# Substitutions in a nanobody against an ANTAR domain-containing protein

The target was an ANTAR domain-containing protein from *Kribbella steppae*, possibly just one domain of it.

Target sequence: MTVDDHGGSDRQPDDELDHPLVDSRETAALREQATEVLARYHQIELAEAAMLLFVLAEYRDCSVDALAVEVLRKAAARRATPDEPAS

Starting nanobody, numbered sequentially along the chain: QVQLQESGGGLVQPGGSLRLSCAASGFSFSAKVFGWFRQAPGKEREFVAASTARTGTTNYADSVKGRFTISTDNAKNTVYLQMNSLNSGDTAVYYCAAIEFKIDPEDELQFKFYWGQGTQVTVSS

Predicted structure:
């Protein structure tokens, strides 16, 4: 009697990896925050900043999420040290 | 001067399809990315889809994934949006957009956004 044919669902090893079940909302929030930072920094609309984030990630050969983290890190550094050479 | 001209909008029944086109000209920078945005009545303009010309690398808003396909004809500087399985939430003015930018990994990013005038898509039951 073969009732166990779900090889893809019976073991979920991606739970033991850095799988973002809850983090998918956190990841989306990071992108949204980075979008807001870009929009203010470059004085552009949020929709333009959202496209800019995607474009920059592609041309820097990194994920949108990695770029979003870097954008937020640089913004935090500017707030902590105003004479930081951010430009 | 950069010019973007959309076409292909109109009235369609739910479940129907439309194909939008955007003809572009006048770019000065070598690096360009095309996209589609939309604005529904009373809402802010939102991202729909973007594509680079050389790879077909694409990004879609979650609300349109699996239903919309962006494509480009780099030789004609034309971008398309194939819209399938349309529903009332897709009713909006659709804008073609382009980013021109200078790739300079050591210096400040230089970029310019360009917008078309928009084409109306109306999905009505």
């Amino acid at each position: 009697m073969t009732v166990d044919d779900h090889g893809g669902s019976d073991r979920q090893p991606d739970d033991e990896l850095d799988h973002p079940l809850v983090d998918s909302r956190e990841t989306a929030a990071l992108r949204e925050q980075a979008t807001e930072v870009l929009a203010r920094y470059h004085q552009i609309e949020l929709a333009e900043a959202a496209m800019l984030l995607f474009v920059l990630a592609e041309y820097r050969d990194c994920s949108v999420d990695a770029l979003a983290v870097e954008v937020l890190r640089k913004a935090a550094a500017r707030r902590a040290t105003p004479d930081e050479p951010a430009s | 001067q950069v010019q973007l001209q959309e076409s292909g909008g109109g009235l369609v029944q739910p479940g129907g399809s439309l194909r939008l086109s955007c003809a572009a000209s006048g770019f000065s920078f070598s690096a360009k990315v095309f996209g589609w945005f939309r604005q529904a009545p009373g809402k802010e303009r939102e991202f729909v889809a973007a594509s680079t010309a050389r790879t077909g690398t694409t990004n879609y808003a979650d609300s349109v994934k699996g239903r919309f396909t962006i494509s480009t004809d780099n030789a004609k500087n034309t971008v398309y949006l194939q819209m399938n399985s349309l529903n009332s939430g897709d009713t909006a003015v659709y804008y073609c957009a382009a980013i021109e930018f200078k790739i300079d990994p050591e210096d400040e990013l230089q970029f310019k956004f360009y917008w078309g005038q928009g084409t109306q898509v109306t999905v009505s039951s």

All structures and binding changes here were predicted computationally, and none was confirmed by measurement.

## Step 1: N59W/F113V

The binder's N59, in CDR2, lay against target F54, and F113, in CDR3, against target E48 and M51. With N59W/F113V, predicted binding was about level with the baseline, meaning the best design so far, here the starting nanobody.

W59 reached target V64 as well as F54, while V113 lost M51. A gain may have offset a loss, and neither substitution was kept.

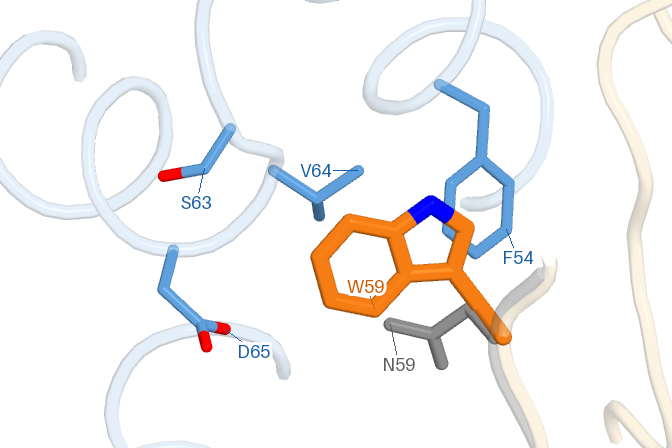
N59W near target F54 and V64 (old binder overlaid on the new pose), with the old side chain gray, the new one orange and target residues blue. Only one of the repeated predictions is pictured each time, with dashes for its possible hydrogen bonds; the text counts only contacts that most of the models share.

## Step 2: I99M

The binder's I99, in CDR3, rested on target M51 and V55. The I99M variant was expected to bind about as well as the baseline.

Methionine kept both contacts and added target L52. Either hydrophobic side chain apparently suited this patch, and I99 stayed.

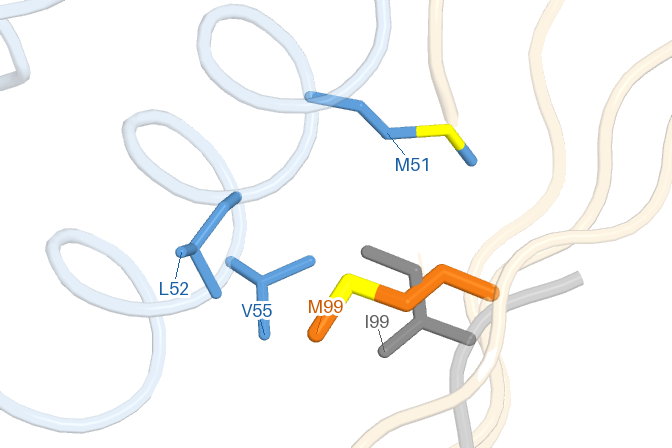
I99M with target M51, L52 and V55.

## Step 3: T52Q/T58V

In the binder's CDR2, T52 lay against target E58, and T58 grazed target F54. With T52Q/T58V, computed binding hardly moved.

Q52 kept the E58 contact and hydrogen-bonded to the backbone of target F54, while V58 made no lasting contact. The extra bond brought no evident net benefit, and the baseline stood.

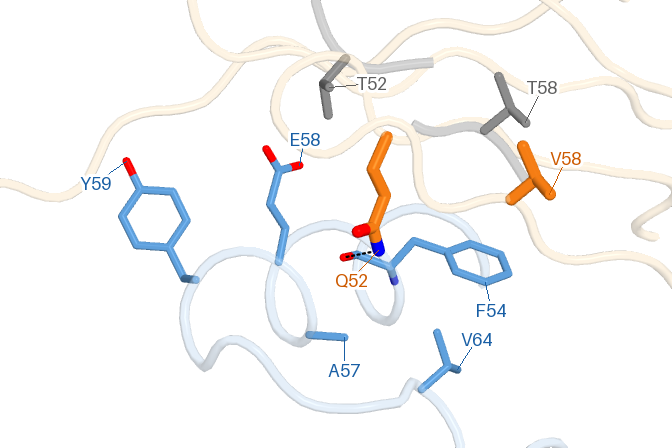
T52Q/T58V with target F54, A57 and E58.

## Step 4: E108P/F113R

In the binder's CDR3, E108 only brushed target Y41, while F113 covered target E48 and M51. Following E108P/F113R, the binder was predicted to hold the target less tightly.

The complex could not be modelled reliably. Proline might have constrained the loop, or arginine might have suited the M51 surface poorly; the rejected pair could not separate these explanations.

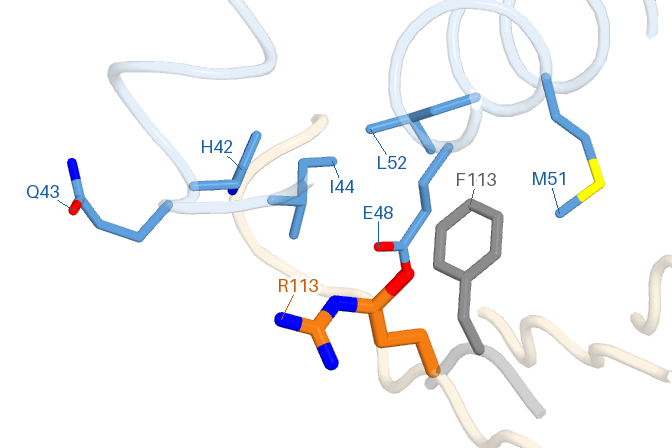
F113R with target I44, E48 and M51.

## Step 5: L109Y

The binder's L109, in CDR3, touched only target L56. Predicted binding after L109Y was far better than that of the baseline.

Y109 packed against target H42, L52 and L56 and hydrogen-bonded to H42. Its ring probably filled space that leucine left open, while its hydroxyl offered the histidine a polar partner. Binder F47 and A50 also gained contact with target M51. This variant became the baseline.

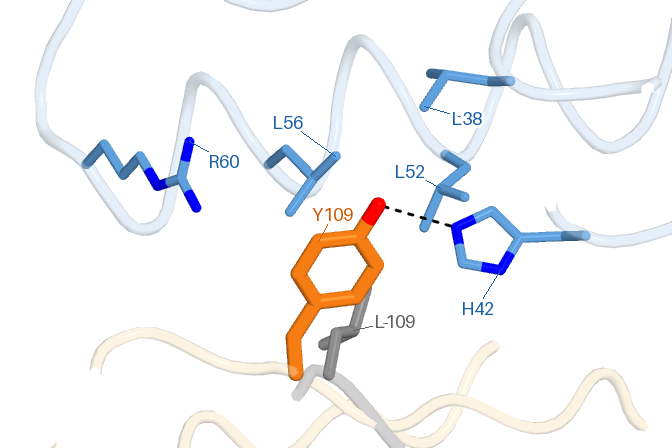
L109Y with target H42, L52 and L56.

## Step 6: F101L

The binder's F101, in CDR3, spanned target L52, V55, L56 and Y59. F101L gave a binder computed to be about as tight as the baseline.

Leucine retained only target V55 and L56, suggesting that hydrophobic cover of those two was sufficient without an aromatic ring. F101 was kept.

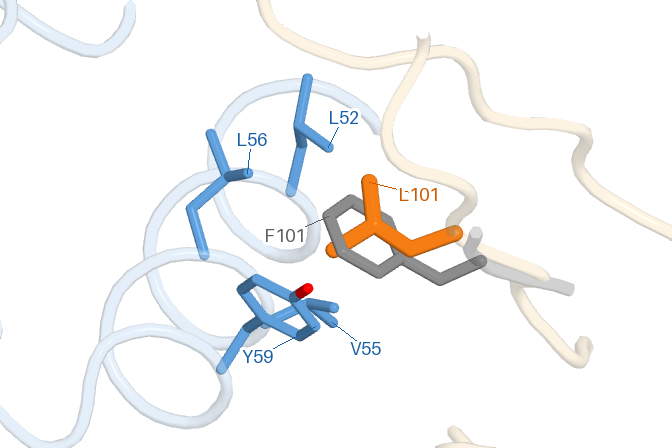
F101L with target L52, V55, L56 and Y59.

## Step 7: T57R/I99G

The binder's T57, in CDR2, now sat against target F54, and I99 against target M51 and V55. The T57R/I99G variant was expected to be less able to bind.

The pose shifted: R57 hydrogen-bonded to the backbone of target C62, and G99 scarcely reached M51. Removing a hydrophobic side chain plausibly left a gap, although neither substitution was tested alone. Both were dropped.

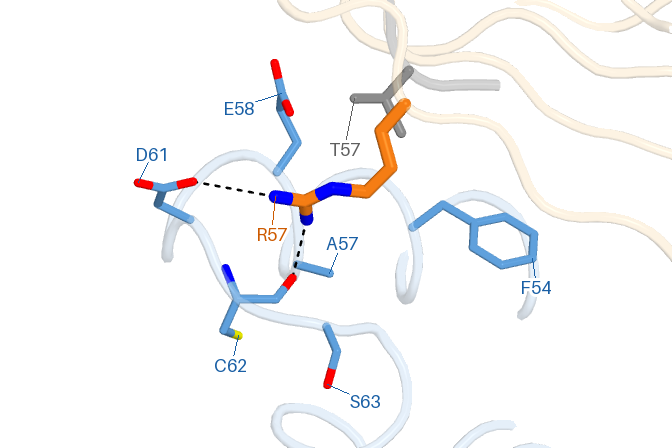
T57R with target F54, E58, D61 and C62.

## Step 8: F113R

The binder's F113, still resting on target E48 and M51, was now changed by itself. With F113R, predicted binding fell sharply.

Again no trustworthy pose emerged. Arginine might seem a natural partner for target E48, but it probably could not replace the ring's nonpolar packing on M51. The baseline kept F113.

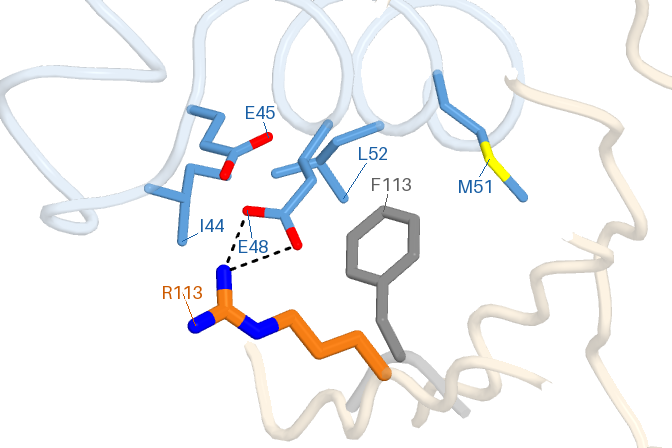
F113R with target E48, M51 and L52.

## Step 9: F101W/I103Y

In the binder's CDR3, F101 covered target L52, V55, L56 and Y59, while I103 skimmed target R60. Following F101W/I103Y, the binder was predicted to bind far less tightly.

W101 held only target V55 and Y59, and Y103 made slight contact with Y59. The salt bridge to target R60 passed from binder D107 to E108. The larger rings may have been hard to accommodate, and the pair was discarded.

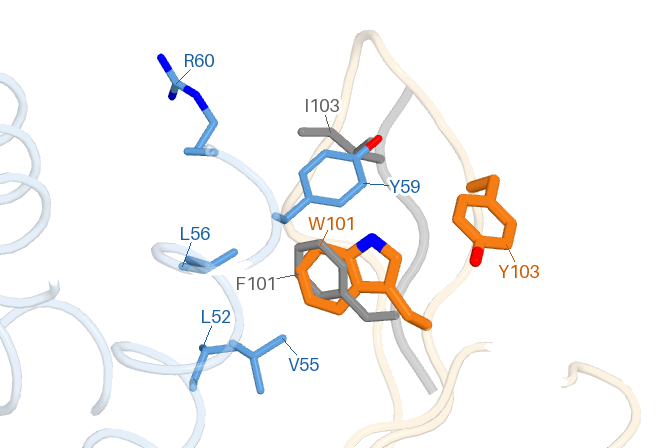
F101W/I103Y with target V55, L56, Y59 and R60.

## Step 10: F113L

The binder's F113 lay across target E48 and M51. Computed binding after F113L was much worse than that of the baseline.

Leucine touched the same two residues, but binder R45 lost its salt bridge to target E45, and binder F47 left target A47 and M51. The ring perhaps helped seat the neighbouring framework. Valine had been tolerated in step 1, though alongside N59W and before L109Y, so context may matter. F113 stayed.

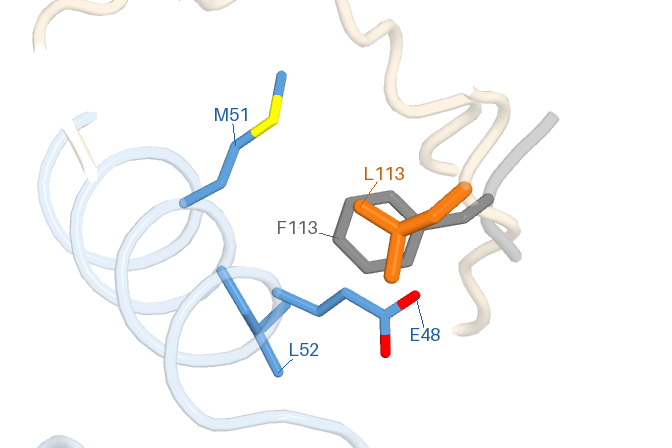
F113L with target E48, M51 and L52.

## Step 11: A50I/Y109W

The binder's A50, in CDR2, touched target M51 and F54, while Y109 packed on target H42, L52 and L56 and hydrogen-bonded to H42. A50I/Y109W produced a far looser binder in the prediction.

I50 kept alanine's partners, but W109 lay against target L56 and Y59, giving up H42 and L52. That loss was a likely cause, although crowding by isoleucine could not be excluded. Neither was retained.

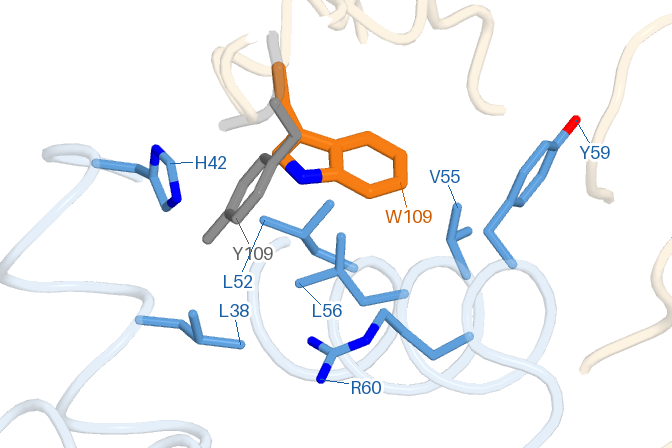
Y109W with target H42, L52, L56 and Y59.

## Step 12: S51G

The binder's S51, in CDR2, had only glancing contact with target F54. The S51G variant was expected to bind about as well as the baseline.

Glycine remained just as peripheral, so the serine side chain probably contributed little. The baseline was unchanged.

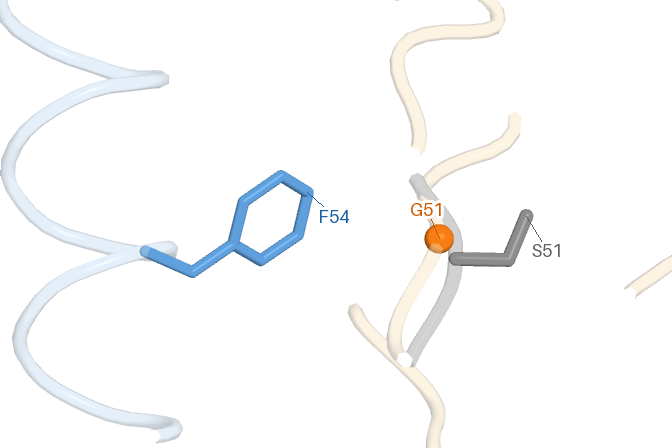
S51G with target F54.

## Step 13: F101W

The binder's F101, lying over target L52, V55, L56 and Y59, was this time replaced alone. With F101W, modelled binding dropped steeply.

W101 touched only target Y59. Binder Y109 lost target H42, and binder D107 lost its salt bridge to target R60. Since leucine had been tolerated, tryptophan was probably too bulky and disturbed the rest of CDR3. This rejected substitution could by itself account for step 9.

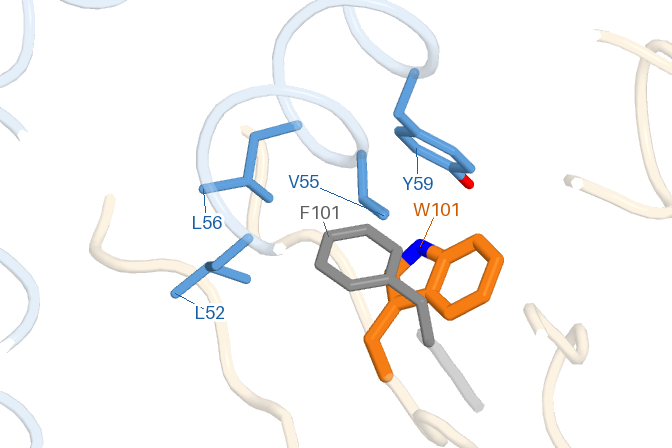
F101W with target V55, L56 and Y59.

## Step 14: T57R/I103V

The binder's T57 rested on target F54, and I103 was only just in reach of target R60. Following T57R/I103V, the binder was predicted to bind more tightly.

R57 kept the F54 contact and formed salt bridges with target E58 and D61, while V103 settled against target Y59. A long, positive side chain plausibly suited that acidic pair, though the two substitutions shared the credit. The contrast with step 7 pointed toward I99G as the problem there. This variant became the baseline.

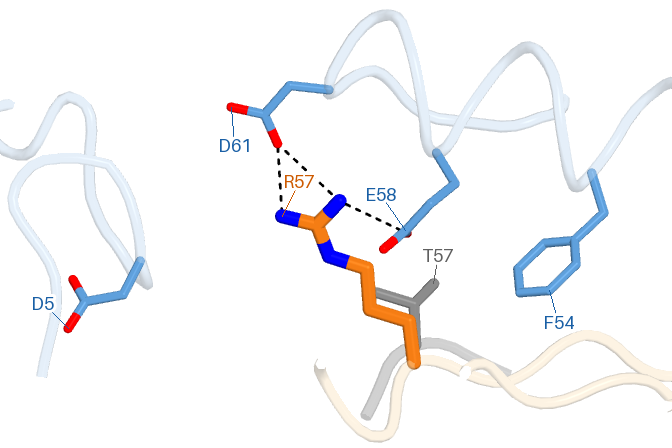
T57R near target F54, E58 and D61, with the old binder overlaid on the new pose.

## Step 15: S51F/F113H

The binder's S51 grazed target F54, and F113 packed against target E48 and M51. Predicted binding after S51F/F113H was far below that of the baseline.

F51 found no stable partner. H113 hydrogen-bonded to the backbone of target E48 but lost target M51, as did binder F47. A polar ring may have covered methionine poorly, though the added bulk at binder position 51 could also have hurt. Both were dropped.

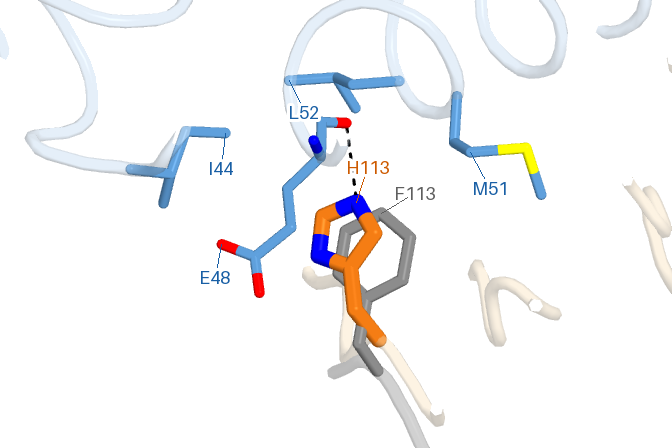
F113H with target E48, M51 and L52.

## Step 16: V33T/T52N

The binder's V33, in CDR1, touched target M51, F54 and V55, and T52 lay against target E58. V33T/T52N gave a binder computed to be tighter than the baseline.

Threonine, shaped much like valine, preserved all three contacts, while N52 hydrogen-bonded to target E58. An amide donor facing a carboxylate was a plausible source of the gain, but neither substitution was isolated. Both were carried forward.

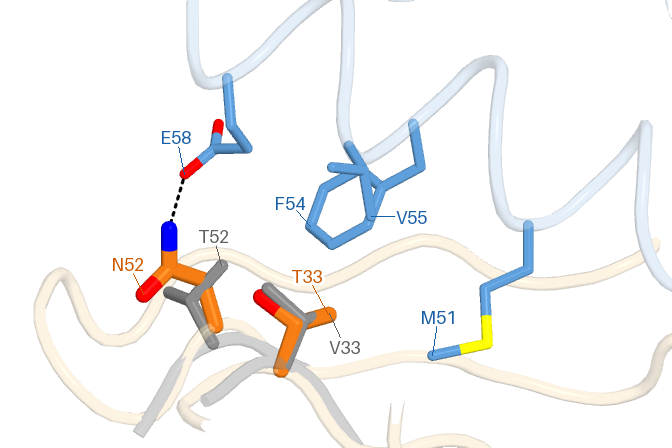
V33T/T52N with target M51, F54, V55 and E58.

## Step 17: A50H/F113I

The binder's A50 sat against target M51 and F54, and F113 against target E48 and M51. The A50H/F113I variant was expected to be much less able to bind.

H50 traded its packing for a hydrogen bond to target E58, and I113 kept only E48. Binder T33 also lost target M51 and F54. New polar bonding apparently could not repay so much lost hydrophobic contact, and the pair was rejected.

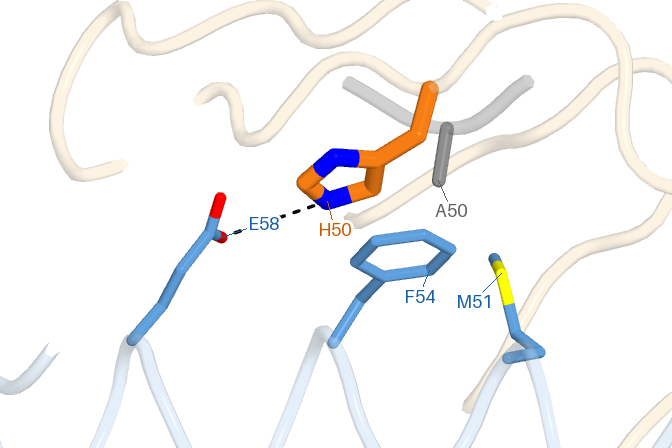
A50H with target M51, F54 and E58.

## The resulting design

The best design came from step 16 and carried V33T/T52N/T57R/I103V/L109Y. Its interface was modelled with confidence, and it was predicted to bind far better than the starting nanobody.

Final sequence: QVQLQESGGGLVQPGGSLRLSCAASGFSFSAKTFGWFRQAPGKEREFVAASNARTGRTNYADSVKGRFTISTDNAKNTVYLQMNSLNSGDTAVYYCAAIEFKVDPEDEYQFKFYWGQGTQVTVSS

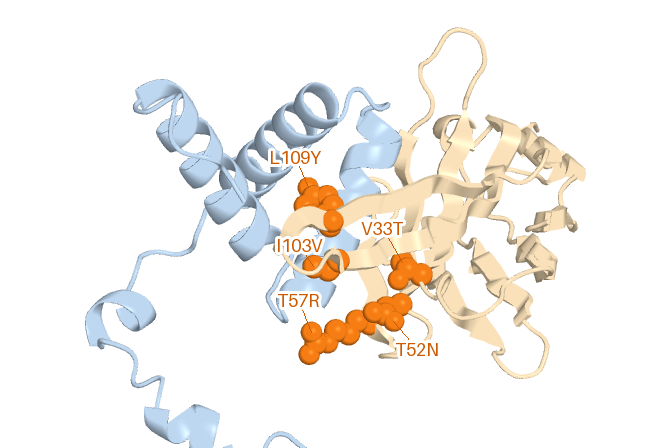
The whole final complex, with the target pale blue, the binder pale orange and side chains that differ from the start as orange spheres.

## What this target wants from a binder

The predictions favored hydrophobic cover of the target's helical face at M51, L52, F54, V55 and L56, supplied by binder T33, F37, F47, A50, I99 and the CDR3 aromatics. Tyrosine at binder position 109 gave the only single-substitution gain, combining packing with a hydrogen bond to target H42. Phenylalanine was favored at 113, over target E48 and M51. Position 99 accepted isoleucine or methionine, and 101 accepted phenylalanine or leucine.

Around that core, the predictions favored polar partners for the target's acids: binder N52 for E58, R57 for E58 and D61, and framework R45 for E45. N52 and R57 arrived with T33 and V103 respectively, so their separate contributions remained uncertain.

The predictions disfavored tryptophan at binder position 101 and arginine or leucine at 113. Glycine at 99, tryptophan at 109, larger residues at 50, and histidine or isoleucine at 113 also looked unfavorable, though only in paired substitutions. Added polar contacts tended to accompany better predicted binding when the hydrophobic packing stayed intact.